The target is a SET domain-containing protein from Gammaproteobacteria.

Target sequence: MVRTITVRRSPIHGNGVFAARNLPAGHTVIEYRGRLCTHDEADDIYAGTAETGHTFLFTLNDDYIIDANRRGNDAKWINHSCDPNCEAVIYEAKTHGTARDRIFIEARRPIRKGEELTYDYGIKLDVRHTARMRKLWACRCGMTSCIGTMLKPKGR

Starting minibinder: GYERRRVLPGAYQIYLLLARFVRQVVGDPEEAERIIKRLRRRLARARTREEIADAIADVLADLPYKSIRFYYDPNERDGNGRPKAKMDVEPLQ

Predicted starting complex, target first:
Amino acid sequence: MVRTITVRRSPIHGNGVFAARNLPAGHTVIEYRGRLCTHDEADDIYAGTAETGHTFLFTLNDDYIIDANRRGNDAKWINHSCDPNCEAVIYEAKTHGTARDRIFIEARRPIRKGEELTYDYGIKLDVRHTARMRKLWACRCGMTSCIGTMLKPKGR
Amino acid sequence: GYERRRVLPGAYQIYLLLARFVRQVVGDPEEAERIIKRLRRRLARARTREEIADAIADVLADLPYKSIRFYYDPNERDGNGRPKAKMDVEPLQ
């Protein structure tokens, strides 16, 4: 059977994950596997001065982190891109609790054999402090929706 | 059955950087933990960069910063060869 993906050295640095055959848009490529940890357990291991393994941690939900440093699969080697060909998707279990949620990497577009798989890690971000404006919104939330809406970021 | 939603995986790295910042600037450990718990919850549910930014601005509204920027240095890697997230805090003037 032809494997869907292979891990080899990336031109960028370190390992990368590459398509072993053509993959159609929407294809479910691989589950992001690892040890299921509570947020408290992950914080105990990684929140201090520890510098290793942070990129192999994936927030699953309010209760759990998937820690691919332990019992991880090849999904942990998928590199970041600002213009990715894949995306990360959480499948939320309807029953049996949040420990049954799963993460899959899926193709966003057709991917050709030999192409490196990437997804957006979502780190690049700039946050400005606007506490004064948010306090004004809070003071008005019971008075008029138009004023609160006009103070909110556009796009909704 | 399952319900499906898209997410950005970097939220945990952002959370770790912010938790360190909160512990540094909030003197009362119990208050710091409440803030960090709220932050953890909001970031775990965020689906867009806008939702991440809104969560940070809302939860950290009373903390002493002018801006916070998160980025990768494309040439800097952790011990596993992965891009390492960085955070710069611009203090209040």

All structures and binding outcomes here are computed predictions, with no measurements behind them.

The first mutant is I68T+R82H. Basically, it pushes predicted binding downward. The binder's loop residue R82 lies against target T55, F56 and W77 and hydrogen-bonds to W77 and N79, whereas histidine only touches target H13 and F56. On the binder's second strand, T68 adds a hydrogen bond to target H129. The shorter reach at 82 is the likelier cause, though the mutations are not tested separately.

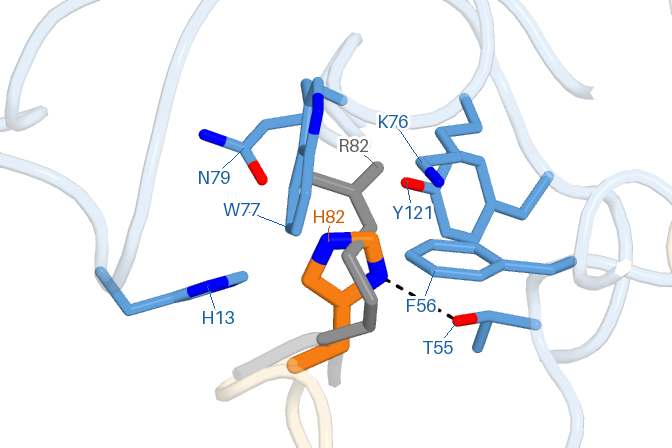
R82H, with the old side chain in gray, the new one in orange and target residues, including H13, F56, W77 and N79, in blue. Only one of the repeated predictions is pictured each time, with dashes for its possible hydrogen bonds; the text goes by what most predictions agree on, which may be fewer bonds.

Here's what R40S+K66N does to the starting binder: it keeps predicted affinity about unchanged. Serine in the second helix gives up salt bridges to target D40 and D43. On the second strand, N66 keeps the backbone bond to target H129 and adds a hydrogen bond to target R134. Either those bridges matter little or the new bond offsets them.

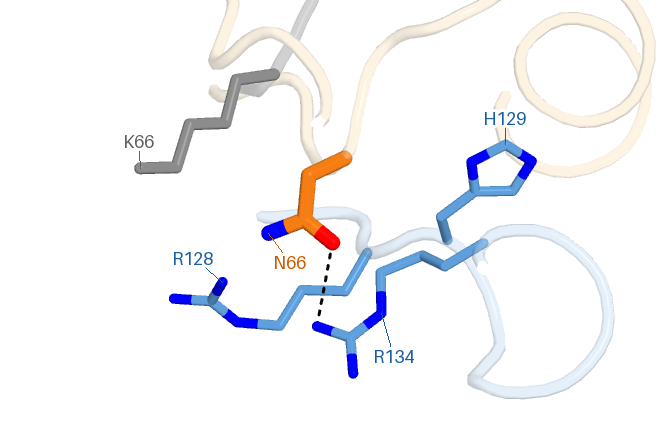
K66N beside target R128, H129 and R134.

It would seem that Y65Q+A85W leaves modelled affinity lower. Glutamine at binder loop position 65 loses the ring's contact with target H129. On the third strand, W85 still meets target I123, but binder Q13 and F70 no longer do, so the bulky indole may be crowding them out.

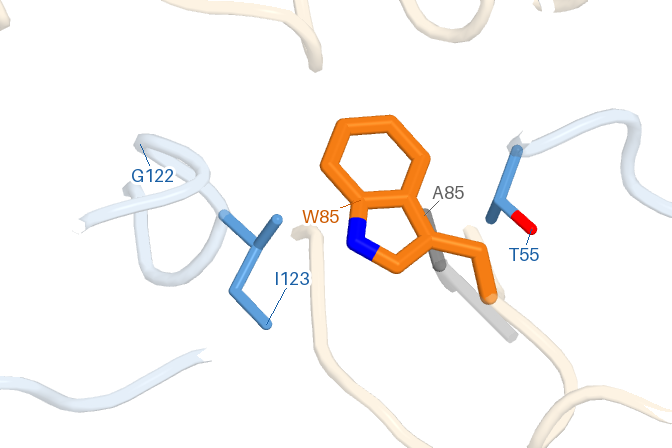
A85W near target T55, G122 and I123.

What I14W+Y65M produces is much weaker predicted binding. In the first helix, tryptophan spreads from target I123 onto G122 and L125, while binder R49 loses its contact with G122. Binder M65 leaves target H129 and only grazes W137. An oversized residue at 14, the missing ring at 65, or both could be responsible.

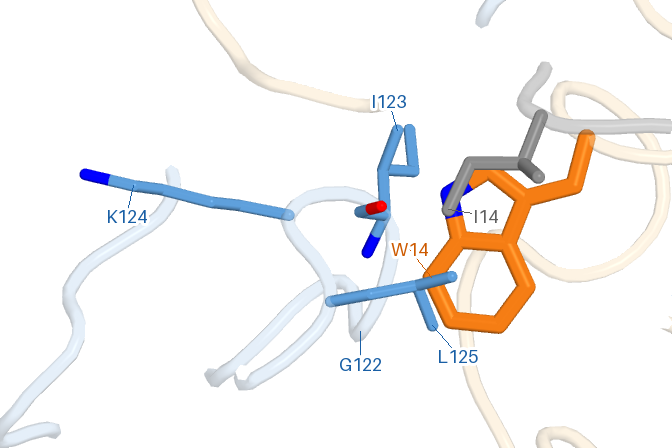
I14W alongside target G122 to L125.

Basically, R41Y+R77M moves computed binding almost nowhere. Both arginines are peripheral: R41, in the second helix, brushes target D62, and R77, in a loop, brushes target I12 and H13. Tyrosine finds no lasting partner, and methionine settles against H13. The starting sequence remains the best design so far.

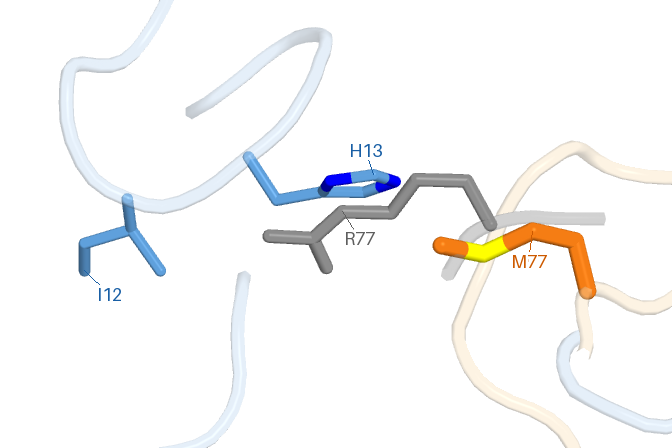
R77M next to target I12 and H13.

Here's what A19R+R82K does: it raises predicted affinity, and both mutations are carried forward. Where alanine has no stable contact, R19 reaches from the first helix to form a salt bridge with target D43 and a hydrogen bond to the Y46 backbone. Binder K82 keeps the arginine's contacts and adds hydrogen bonds to target Y121 and the backbones of K76 and I78. A compact ammonium group plausibly suits this cluster of oxygens, but either mutation could supply the gain.

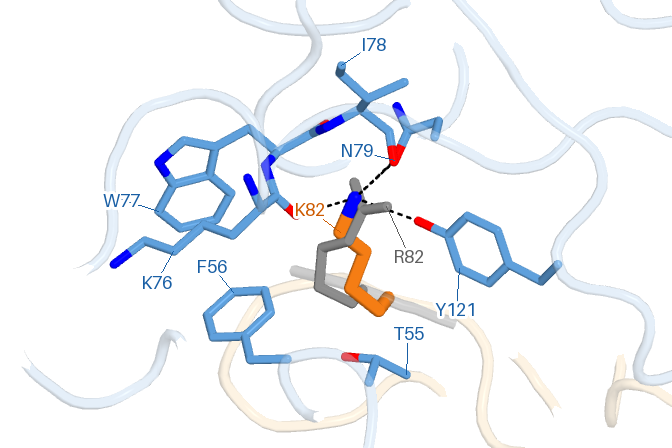
R82K among target T55, F56, K76 to N79 and Y121.

Y65W+K82R would seem to leave predicted affinity about where it is in the best design so far. Tryptophan extends the loop's contact from target H129 to V127 and R128. The restored arginine still bonds to target I78, N79 and Y121, and trades the backbones of K76 and W77 for that of N15. The mutations may both be neutral or may cancel, and the pair is not kept.

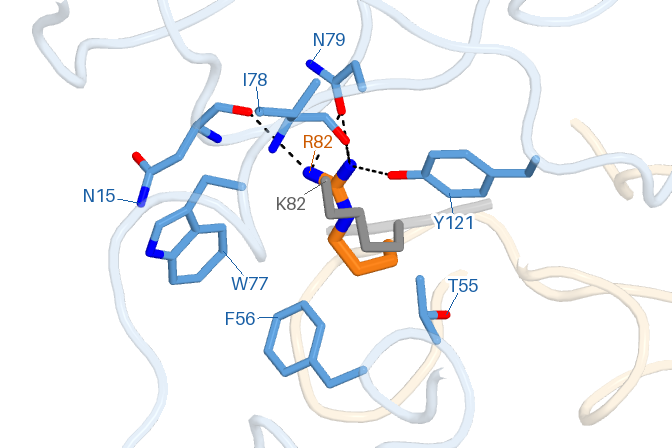
K82R with target N15, W77, I78, N79 and Y121.

What R49D+F70L produces in the model is weaker binding. R49, in the third helix, forms a salt bridge with target D120 and a hydrogen bond to the K124 backbone. The short, negatively charged aspartate makes neither. On the second strand, L70 holds on to target L125 but loses the phenylalanine's contact with I123. Either loss could explain the drop.

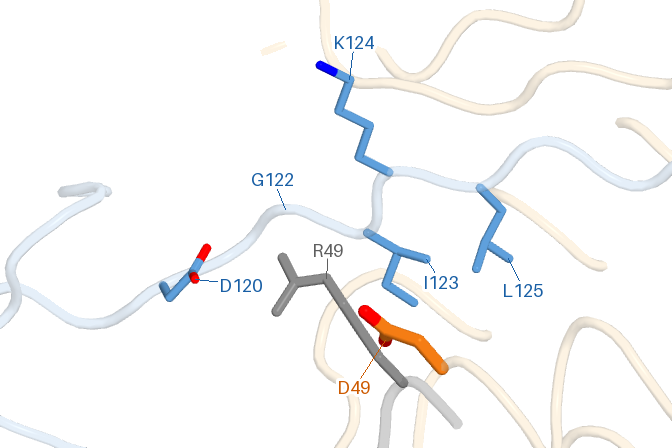
R49D near target D120 and G122 to L125.

Basically, V26E+D58L pushes predicted binding neither up nor down. Binder positions 26, in a loop, and 58, in the third helix, make no sustained contact with the target before or after, which probably explains why such different side chains are tolerated.

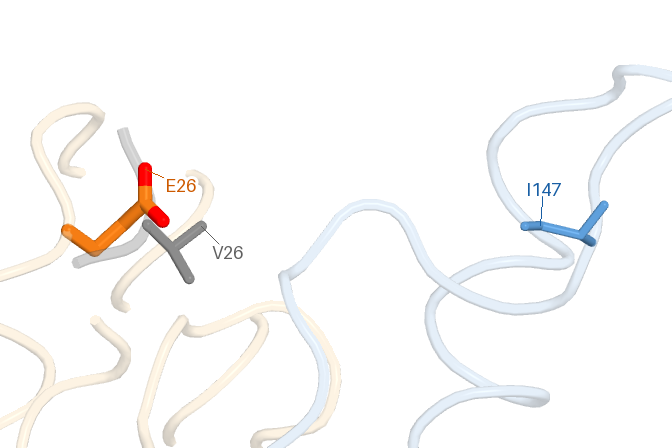
V26E shown with target I147.

Here's what R6Y+R45Y does to this binder: it keeps computed affinity roughly level. Position 6, on the first strand, trades a salt bridge with target E87 for ring packing against E87 and V89. Position 45, in the second helix, trades its bridge with target D62 for a bond to that residue's backbone and contact with N61. The new contacts may compensate for the lost charge pairs.

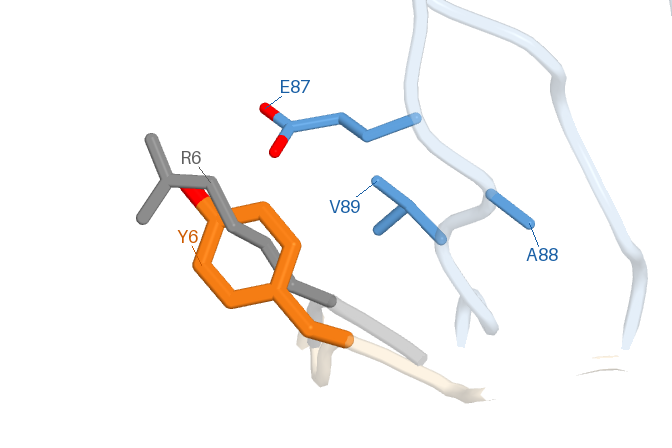
R6Y beside target E87, A88 and V89.

It would seem that G1V+S67L leaves predicted affinity far lower. Before the change, binder G1 makes a backbone hydrogen bond with target K94, and S67, on the second strand, rests against target R128. The mutant cannot be placed reliably on the target, so there are no new contacts to explain the result. Larger side chains might disturb the backbone pairing at either site.

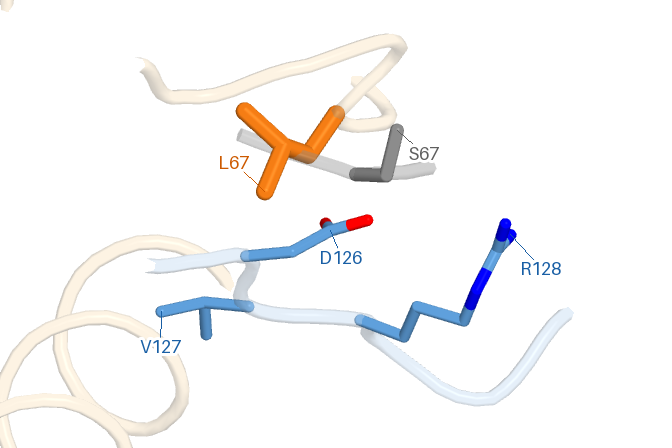
S67L near target D126, V127 and R128, with the mutant overlaid on the earlier design's pose.

What R19M+A53E produces is essentially unaltered binding in the prediction. Methionine drops the arginine's bonds to target D43 and Y46 and leans on A47. In the third helix, E53 sits more fully against target L125 and V127 than alanine does and bonds to the D126 backbone. Binder Y12 also regains a hydrogen bond to target D43, so gains and losses may balance.

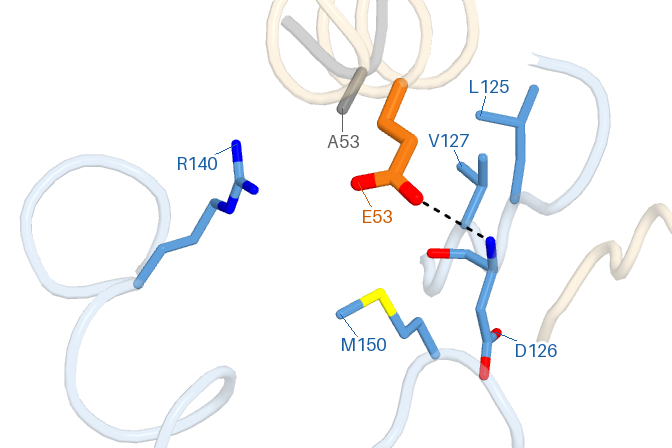
A53E with target L125, D126 and V127.

Basically, V7A+Y65W pushes predicted binding sharply upward, and both mutations join the best design so far. In the loop after the first strand, alanine keeps valine's contacts with target F58, A88, V89 and I90, including the backbone bond to A88. Binder W65 again covers target V127, R128 and H129. Since Y65W brings no net gain alongside K82R, either K82R masks its benefit or V7A contributes much here, perhaps by letting the loop sit closer. The contacts do not settle which.

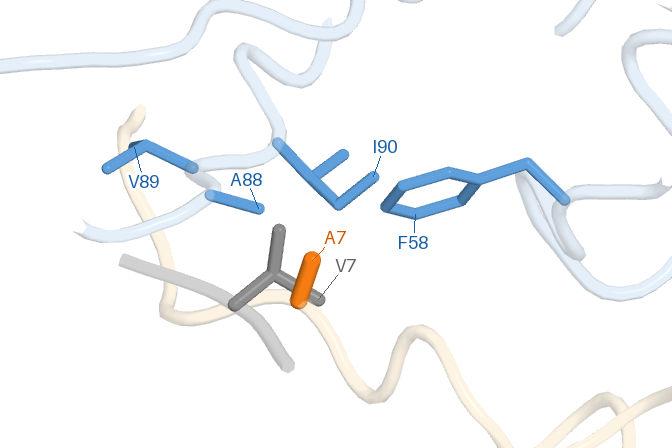
V7A against target F58, A88, V89 and I90.

Here's what Q13E+Y72L does to the updated binder: it leaves expected affinity about the same. In the first helix, E13 stays on target H54 and I123 but leaves T55. On the second strand, L72 stays on target H80 and I123 but leaves Y121. The remaining packing appears sufficient, possibly helped by a new bond from binder R77 to target H13.

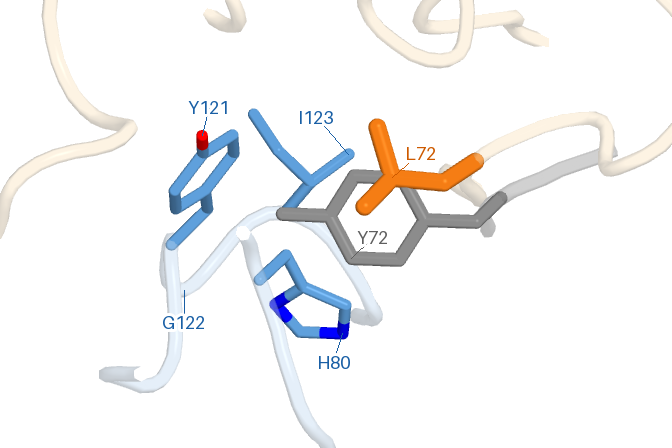
Y72L among target H80, Y121, G122 and I123.

Y15Q+A61I would seem to leave modelled affinity lower. In the first helix, Y15 packs against and hydrogen-bonds to target D43, and glutamine does neither. Binder R19 and K82 also lose bonds to target Y46 and Y121, respectively. The loop residue I61 keeps its backbone bond to target H129 and adds packing on H129 and A131, so position 15 is the more obvious suspect, though it is not isolated.

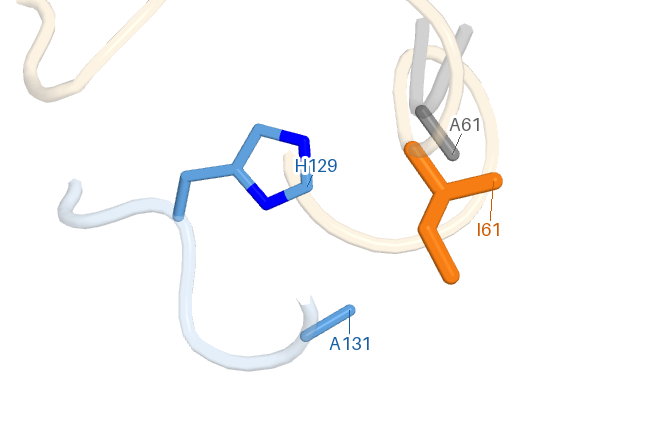
A61I next to target H129 and A131.

What R69K+Y72L produces is little change in predicted binding. On the second strand, lysine loses the salt bridge that R69 makes with target D126, while L72 this time retains all of the tyrosine's partners, target H80, Y121 and I123. Neither that bridge nor the ring at 72 seems essential, and the pair is not kept.

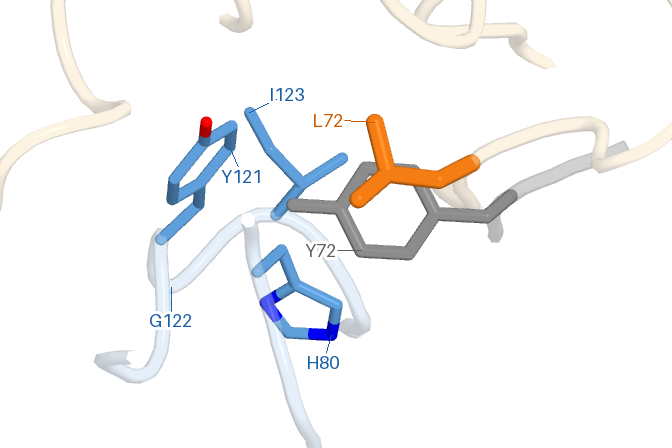
Y72L with target H80 and Y121 to I123.

The best design overall carries V7A+A19R+Y65W+R82K. It is predicted to bind far better than the starting design, with a confidently modelled interface.

Final sequence: GYERRRALPGAYQIYLLLRRFVRQVVGDPEEAERIIKRLRRRLARARTREEIADAIADVLADLPWKSIRFYYDPNERDGNGKPKAKMDVEPLQ

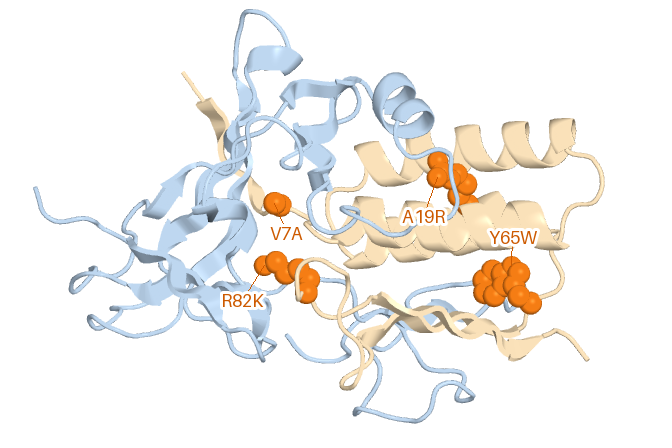
The whole final complex, with the target in pale blue, the binder in pale orange and the side chains that differ from the start as orange spheres.

The predictions favor a binder that pairs its backbone with two stretches of the target: binder residues 1 to 7 along target A88 to K94, and binder 66 to 70 along target L125 to H129. Beside these pairings, they favor a small hydrophobic residue at binder 7 together with a large aromatic at 65, which covers target V127 to H129. Binder 82 is best served by a long, positively charged side chain, lysine in the best design, that can hydrogen-bond within target K76 to N79.

Facing the target's acidic D43, the favored binder residues are tyrosine at 15 and arginine at 19, although methionine at 19 is tolerated alongside A53E. Along target D120 to L125, the predictions favor keeping binder R49 and F70. There is more freedom at binder 26, 58 and 72 and at the arginines at 6, 40, 41, 45, 69 and 77.

The changes to avoid are those that accompany weaker predicted binding: added bulk at binder 1, 14, 67 or 85, loss of the ring at 15, 65 or 70, histidine at 82 and aspartate at 49. Every mutation comes as one of a pair, so these assignments are inferences, and the partner mutations I68T and A61I may share the blame.